# An antibody Fv against a KilA-N domain protein

The target is a KilA-N domain-containing protein from Bacteroidota, possibly one domain of a longer chain.

Target sequence: MEHIFQYNNQNITFQLGNGDVMVNATQMAKPFGKTTKDYLKTQSTNELLQALSSRRKILLTDLVVVTNGGSNPGTWMHEDIALDFAQWLSIDFKLWCND

Starting Fv: VH: QVQLVQSGAEVKKPGSSVKVSCKASGGSLYVYLVSWVRQAPGQGLEWMGWIFQLLGMTNYAQKFQGRVIITADESSNTAYMELNSLKSEDTAVYYCAKPSRNDDDFPTPSSHRALDIWGQGTMVTVSS VL: DIVLTQTPLSLPVSLGDQASISCRSSQSVILYNGQANLHWYLQKPGQSPKLLIYKASNRFSGVPDRFSGSGSGTDFTLKISRVEAEDLGVYFCSQISVHEKPTFGAGTKLELK

Predicted starting complex, target first:
């Protein structure tokens, strides 16, 4: 199930209804001029992903997924990492996501 | 369909190194976890390590830590496995393998992550 | 590390027989979503392994319905209802739980009597 929220006139797509939430991180990053690639290559992100994978029994390939087609191509992040990504983008955006 | 084509067979002397290539066609390796698995003659499958370019990560089996280097080149869509300080016990067929993705529109938890795309294998023979 | 133990290691059959192969894991291979990340491969002589069954019980594309997988937790079974000549080879179970390293069973050689 797809849900669309807006931030600064930018659509941000969430995939719901499968037990876990996936967020289109490519869309999240657009208002800030940042890329998911820059976030994903940092050492702190790598440590977080490995810790989440181990503790939550979630495959790394399920925490970050790239889609090439459809209405919402891009990099999708599992909900457990998406809040950290939002904080990395900006504190104001993180507070918006918490609401 | 993604296909993985590996470099040709090699004969090496003990103490030398080998670098096996794995070139993909029909899709990018960048977004997939690519594993290297070997099989000695008459033996089972042994995982050596993987590279996940999307996350900038590599992981090596403890047995090979310090002797194996797994790299990739995004522009040529090719992964590499280098094994140093070769011993006769390293005589094996070396495979690259990856999962396929089965959803194009949305990520789903039902996607399998089994290694379903395998290269043809590269025989490496280590003998004096 | 998760150890996979296959039995039997050799399974002589006649064509048309049923065949059953067991894979037992040293730990649960159940992911957070309740699915078993346990897979079955067939390797014919001179070929790369081919995926047969994924997530314990799902037939991969193009795999005949005489193959079935079952089990949960630590105990898994692959069954072939009527063995054909093309089914001969070595069967491996494999697991990939979380970001841990994949492991493989030792293999079961399905061969003619």
């Amino acid at each position: 199930m797809e849900h669309i929220f807006q931030y600064n006139n930018q659509n941000i797509t969430f995939q719901l209804g499968n037990g876990d939430v996936m967020v289109n991180a490519t869309q999240m990053a657009k208002p800030f001029g940042k890329t998911t690639k820059d976030y994903l290559k940092t050492q702190s992100t790598n440590e977080l992903l490995q810790a989440l994978s181990s503790r939550r029994k979630i495959l790394l390939t399920d925490l970050v997924v790239v889609t090439n087609g459809g209405s919402n191509p891009g990099t999708w992040m599992h909900e457990d990492i998406a809040l950290d990504f939002a904080q990395w983008l900006s504190i104001d955006f993180k507070l918006w996501c918490n609401d | 369909q993604v296909q993985l084509v590996q470099s040709g067979a090699e004969v090496k002397k003990p103490g030398s190194s080998v670098k096996v290539s794995c070139k993909a066609s029909g899709g990018s390796l960048y977004v997939y976890l690519v594993s290297w698995v070997r099989q000695a003659p008459g033996q089972g499958l042994e995982w050596m390590g993987w590279i996940f370019q999307l996350l900038g990560m590599t992981n090596y089996a403890q047995k090979f830590q310090g002797r194996v280097i797994i790299t990739a080149d995004e522009s040529s869509n090719t992964a590499y496995m280098e094994l140093n300080s070769l011993k006769s016990e390293d005589t094996a067929v070396y495979y690259c393998a990856k999962p396929s993705r089965n959803d194009d529109d949305f990520p789903t938890p039902s996607s399998h992550r089994a290694l379903d795309i395998w290269g043809q294998g590269t025989m490496v023979t280590v003998s004096s | 590390d998760i150890v996979l133990t296959q039995t039997p290691l050799s399974l002589p059959v006649s064509l048309g027989d049923q065949a059953s192969i067991s894979c037992r894991s040293s730990q649960s291979v159940i992911l957070y979503n309740g699915q078993a990340n346990l897979h079955w491969y067939l390797q014919k002589p001179g070929q790369s392994p081919k995926l047969l069954i994924y997530k314990a019980s799902n037939r991969f594309s193009g795999v005949p319905d005489r193959f079935s997988g079952s089990g949960s937790g630590t105990d898994f079974t692959l069954k072939i209802s009527r063995v054909e000549a093309e089914d001969l080879g070595v069967y491996f179970c494999s697991q990939i739980s979380v970001h841990e390293k994949p492991t493989f069973g030792a293999g079961t050689k399905l061969e003619l009597k």

The site combines a helical surface around L40, L49, L60 and T61, a loop from K57 to L59, and strands carrying Q15, M22, V64 to V66 and W76. Binder residues are marked HC (heavy chain) or LC (light chain), and unmarked residues belong to the target. Numbering is sequential along each chain rather than following an antibody scheme.

All structures and binding effects here come from computation, not measurement. Each design makes one replacement in the template, meaning the best design so far, and is compared with it.

## CDR-H1 and CDR-H2

The design carrying HC V31M is predicted to match the template in binding. Methionine rests against V66 as valine does, so its extra length brings no evident benefit. Here and below, a replacement that ties or loses is not carried forward.

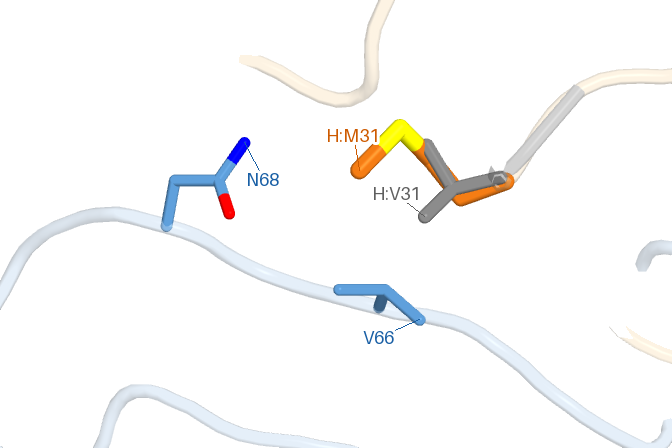
HC V31M beside V66 and N68, with the old side chain gray, the new one orange and target residues blue. Throughout, dashed lines are the polar contacts of just the one model drawn; only those that persist from model to model count as bonds in the text.

HC L55F is modelled as an affinity-reducing replacement. Phenylalanine keeps leucine's contacts with L40, L49, L60 and V64 and adds a backbone hydrogen bond to N46. However, packing is lost between HC L33 and T61, HC M57 and L49, and LC H99 and S54, suggesting that the ring fits only at its neighbours' expense.

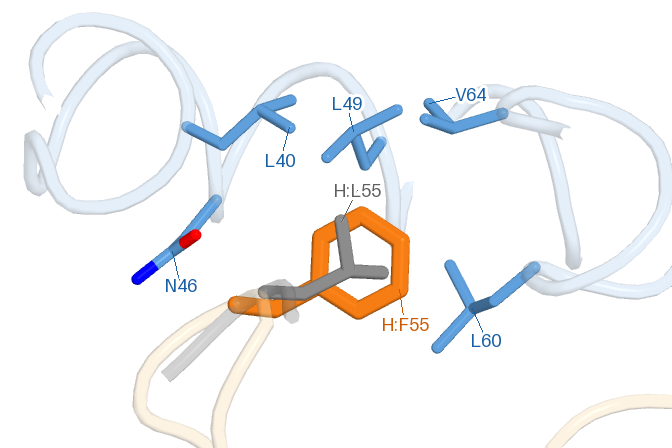
HC L55F among L40, N46, L49, L60 and V64.

## The LC loops near K57 and L59

With LC I96F, the binder is expected to grip the target about the same. Either side chain only grazes L59, so the larger ring finds no new packing.

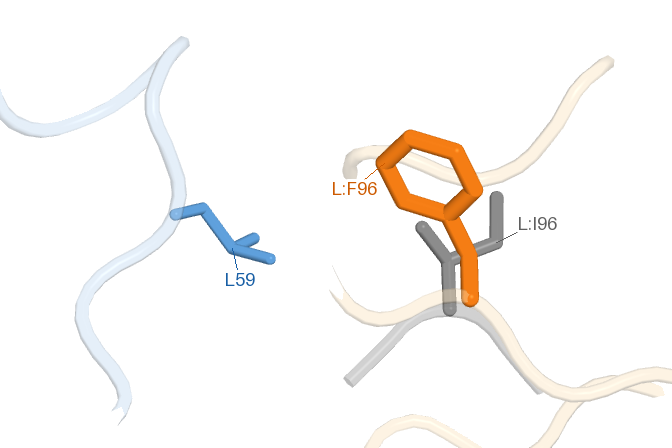
LC I96F near L59.

Versus the template, LC I30V is predicted to be an equally good binder. Isoleucine and valine both sit at the limit of contact with K57, which probably makes the lost carbon unimportant.

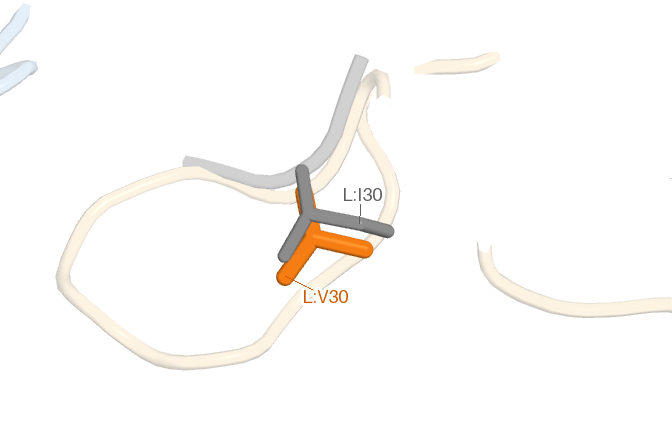
LC I30V, with no target residue near enough to be drawn.

Computed affinity following LC V98Q turns out essentially unchanged. Valine lies against S53 and K57, whereas glutamine merely brushes K57. The packing on these polar residues appears to contribute little.

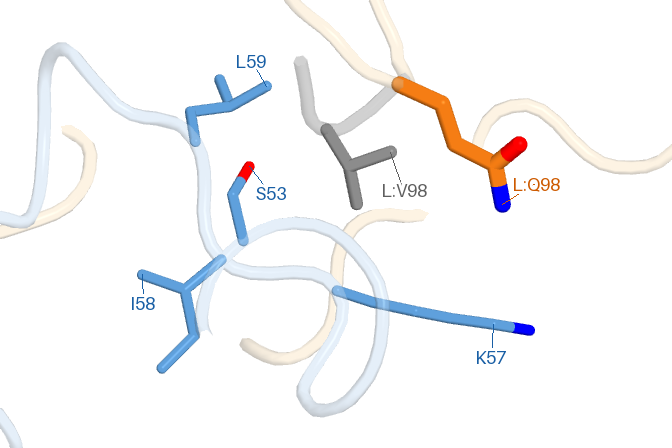
LC V98Q beside S53, K57, I58 and L59.

## The HC loops near L40 and G70

Modelling suggests that, upon HC L54F, the binder loses affinity. The ring keeps leucine's contacts with L40, V64 and V66 and also reaches T75, but HC F52 and HC L55 come away from L60, and HC M57 from L49. As with HC L55F, added bulk seems to unsettle the surrounding loop.

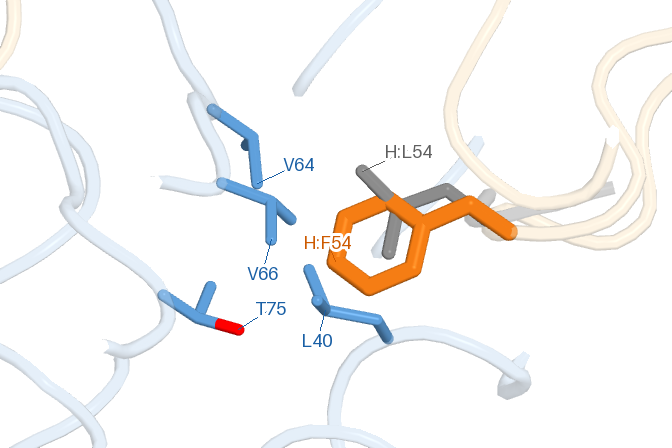
HC L54F against L40, V64, V66 and T75.

The design carrying HC L55K is predicted to underperform the template by a wide margin. Leucine sits among the nonpolar side chains of L40, L49, L60 and V64. The lysine variant cannot be placed reliably on the target, so its contacts are unknown, but the cost of burying a charge is a likely cause.

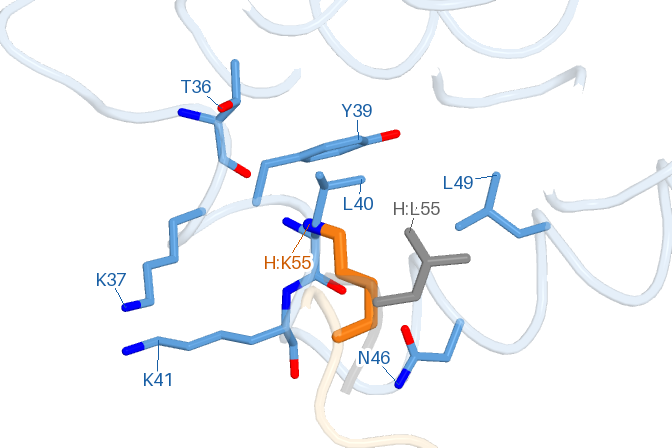
HC L55K laid onto the template's pose, near K37, L40, K41, N46 and L49.

HC D105F is an affinity-neutral replacement in the model. Aspartate lies against G70, while phenylalanine only skims T67 and apparently finds no hydrophobic surface to cover.

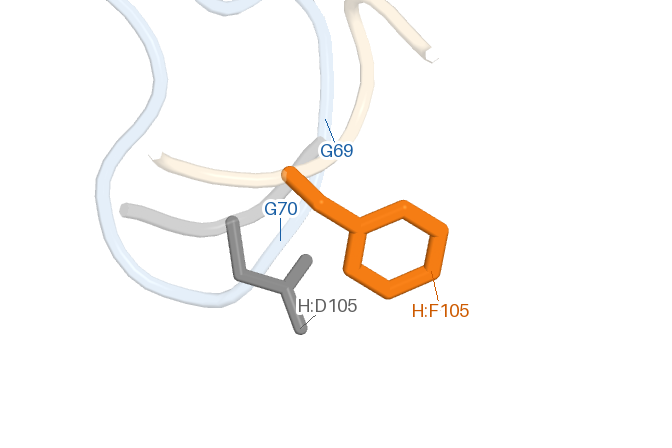
HC D105F near G69 and G70.

With HC L55D, the binder is expected to grip the target far worse. Again, no trustworthy arrangement of the complex emerges. That both charges fare so badly suggests the patch under leucine needs a nonpolar partner.

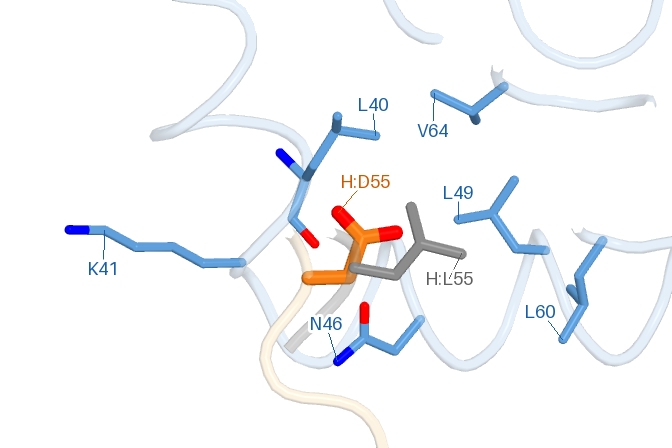
HC L55D laid onto the template's pose, near L40, N46, L49, L60 and V64.

## Loops facing Q50 to T61

Against the template, LC H99Q is predicted to bind about equally well. Histidine touches Q50 and hydrogen-bonds to S54, whereas glutamine makes only glancing contacts. That hydrogen bond seems dispensable, perhaps because water can satisfy the serine instead.

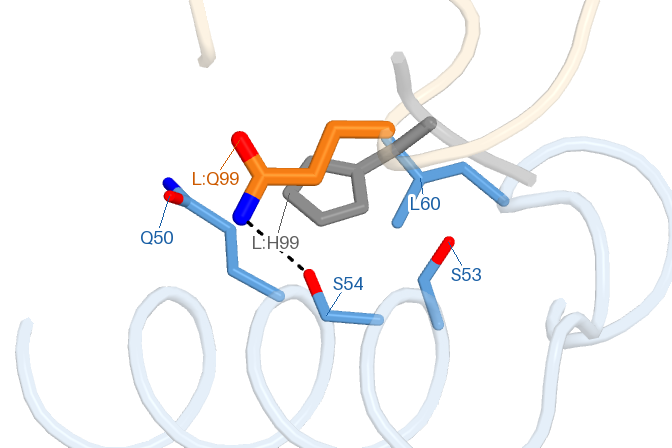
LC H99Q beside Q50, S53, S54 and L60.

Modelled affinity after HC F52L stays about level. Phenylalanine covers L60 and T61, while leucine scarcely reaches T61, and HC L54 and HC L55 lose some packing too. The contacts do not explain why this is tolerated.

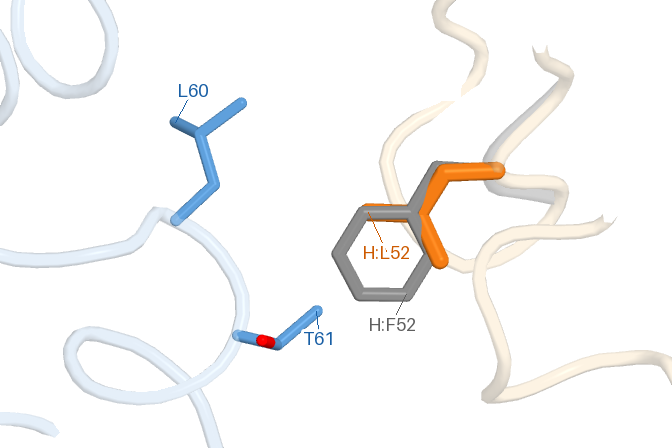
HC F52L beside L60 and T61.

Modelling suggests that the binder retains its affinity upon LC Y32F. Removing the hydroxyl costs the hydrogen bond and packing with D20. The ring still lies on K57 and I58, and the backbone-to-backbone hydrogen bond with K57 survives, so these may matter more.

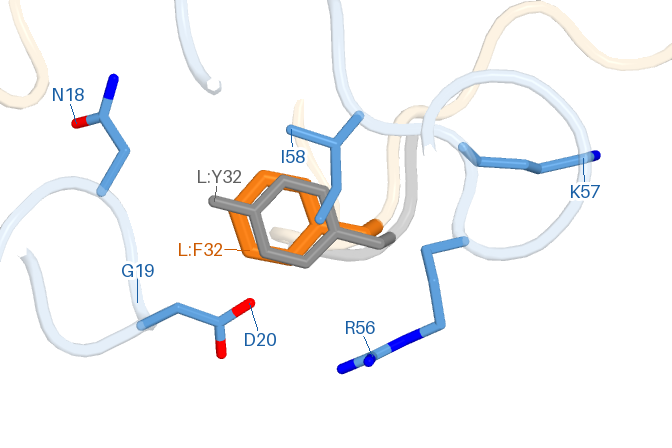
LC Y32F near N18, D20, R56, K57 and I58.

## The strand surface and the helical patch

The design carrying HC P107F is predicted to outperform the template. Proline contacts M22, V65 and W76. Phenylalanine keeps M22 and W76 and extends over Q15, L16 and G17, while its neighbour HC F106 moves from E2, Q15 and W76 to M22, D62 and V65. The gain plausibly comes from broader coverage of the strands, though removing proline's backbone restraint may also help. This design becomes the template.

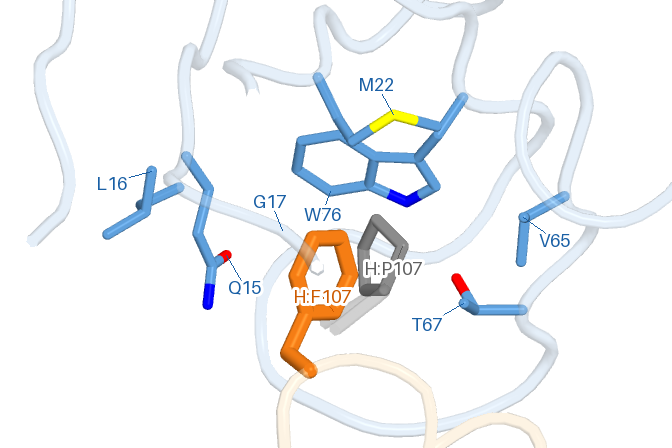
HC P107F with Q15, L16, G17, M22, V65 and W76.

On the new template, HC L55E is computed to reduce affinity. Leucine now contacts L40, L49 and V64, and glutamate keeps L49 and V64 but loses L40. Its methylene groups may preserve some packing, but a charge again appears ill suited to this patch.

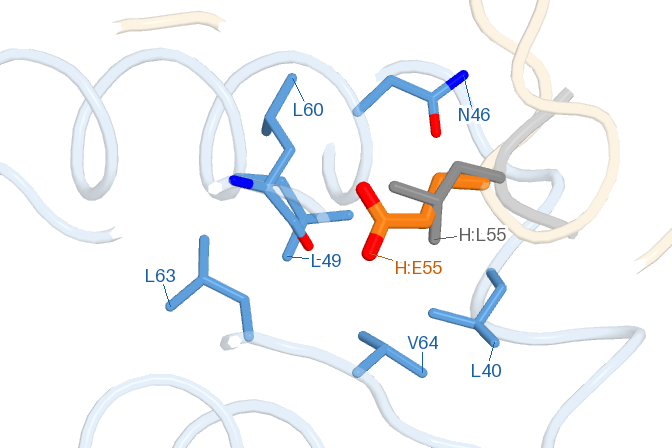
HC L55E among L40, N46, L49, L60 and V64.

With LC E100N, the binder is expected to grip the target better. In the template, glutamate hydrogen-bonds to the backbone of L60 and T61 and to the T61 side chain. Asparagine keeps these bonds and the contact with L59, and trades packing on L60 for T61. The LC H99 backbone also gains a hydrogen bond to S53. A short, neutral amide may serve this spot at a lower cost of shedding water than a carboxylate. The template now carries HC P107F/LC E100N.

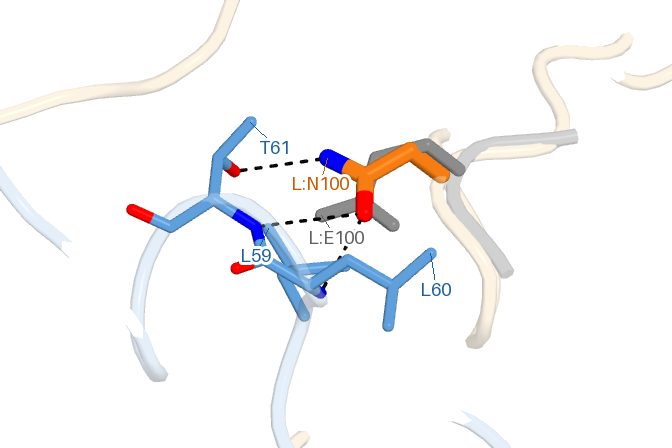
LC E100N beside L59, L60 and T61.

## CDR-H3 and CDR-L1 near Q15 to M22

Versus this template, HC F106P is predicted to be an equally good binder. Proline keeps M22 and V65 and exchanges D62 for Q15 and W76. HC D104 and HC D105 gain hydrogen bonds, but HC F107 leaves W76 and HC R113 loses its bond to the T61 side chain. The changes seem to cancel.

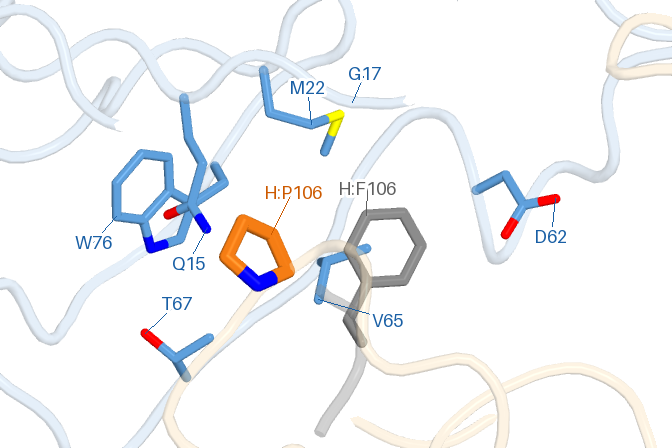
HC F106P near Q15, M22, D62, V65 and W76.

Computed affinity following LC Y32D turns out about the same. Aspartate gives up tyrosine's contacts with N18 but still lies against K57 and I58 and keeps the backbone bond to K57. A new salt bridge with R56 may be offset by repulsion from nearby D20.

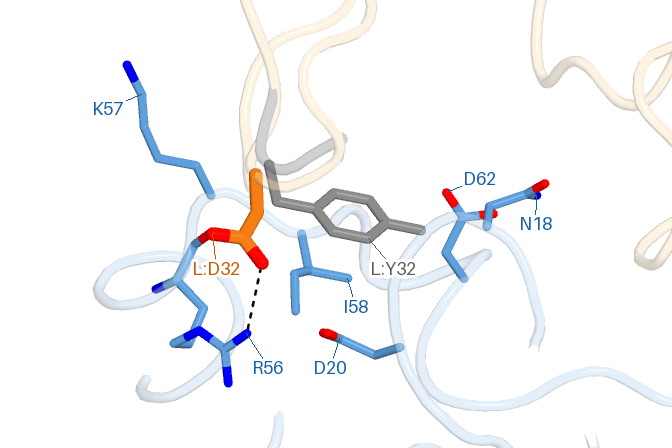
LC Y32D near N18, D20, R56, K57 and I58.

Modelling suggests that, upon HC D105N, the binder keeps its affinity. Aspartate has no consistent target contact in this template, and asparagine only grazes Q15. The backbones of HC D104 and HC F106 gain hydrogen bonds to Q15, possibly balanced by CDR-H3 packing lost at D62, T67 and W76.

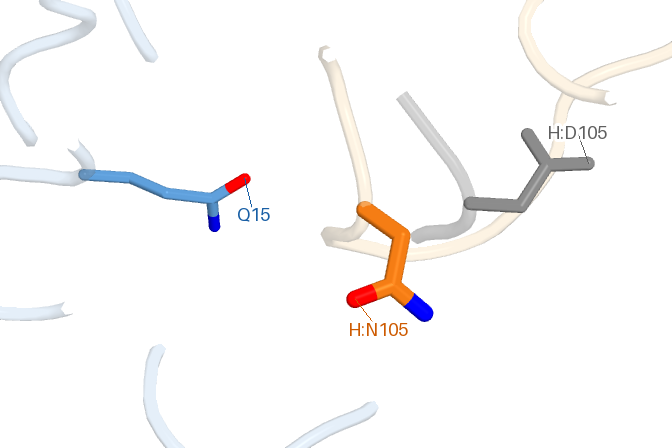
HC D105N near Q15, with the template laid onto the new pose.

## The whole interface

The best design is HC P107F/LC E100N. It is predicted to bind far better than the starting Fv, and its interface is modelled with confidence.

Final Fv: VH: QVQLVQSGAEVKKPGSSVKVSCKASGGSLYVYLVSWVRQAPGQGLEWMGWIFQLLGMTNYAQKFQGRVIITADESSNTAYMELNSLKSEDTAVYYCAKPSRNDDDFFTPSSHRALDIWGQGTMVTVSS VL: DIVLTQTPLSLPVSLGDQASISCRSSQSVILYNGQANLHWYLQKPGQSPKLLIYKASNRFSGVPDRFSGSGSGTDFTLKISRVEAEDLGVYFCSQISVHNKPTFGAGTKLELK

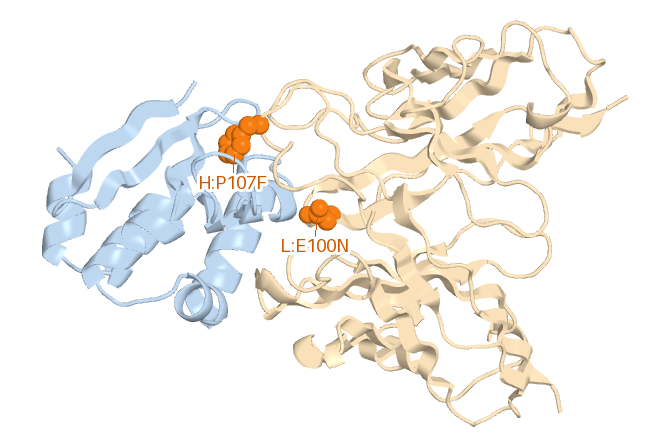
The final complex, with the target pale blue, the binder pale orange and the HC P107F/LC E100N side chains as orange spheres.

The predictions favor medium-sized aliphatic side chains on the patch formed by L40, L49, V64 and V66. Leucine is the best residue tried at both HC 54 and HC 55. Phenylalanine is disfavored at either position, as is a charge of either sign at HC 55.

The strand surface around M22 and W76 favors an aromatic ring over proline at HC 107, and the backbone of L60 and T61 favors a short, neutral hydrogen-bonding partner at LC 100. HC W50 on L60 and the salt bridges from HC R113 to D62 and HC E74 to K37 also belong to the modelled interface, but no design tests them.

Elsewhere the predictions are permissive. LC 32 accepts quite different side chains, all of which keep the backbone bond to K57. The replacements tried at HC 31, 52, 105 and 106 and at LC 30, 96, 98 and 99 change little. Extra bulk is favored only where it appears to have both room and a surface to cover, so a new contact is best weighed against what its neighbours lose.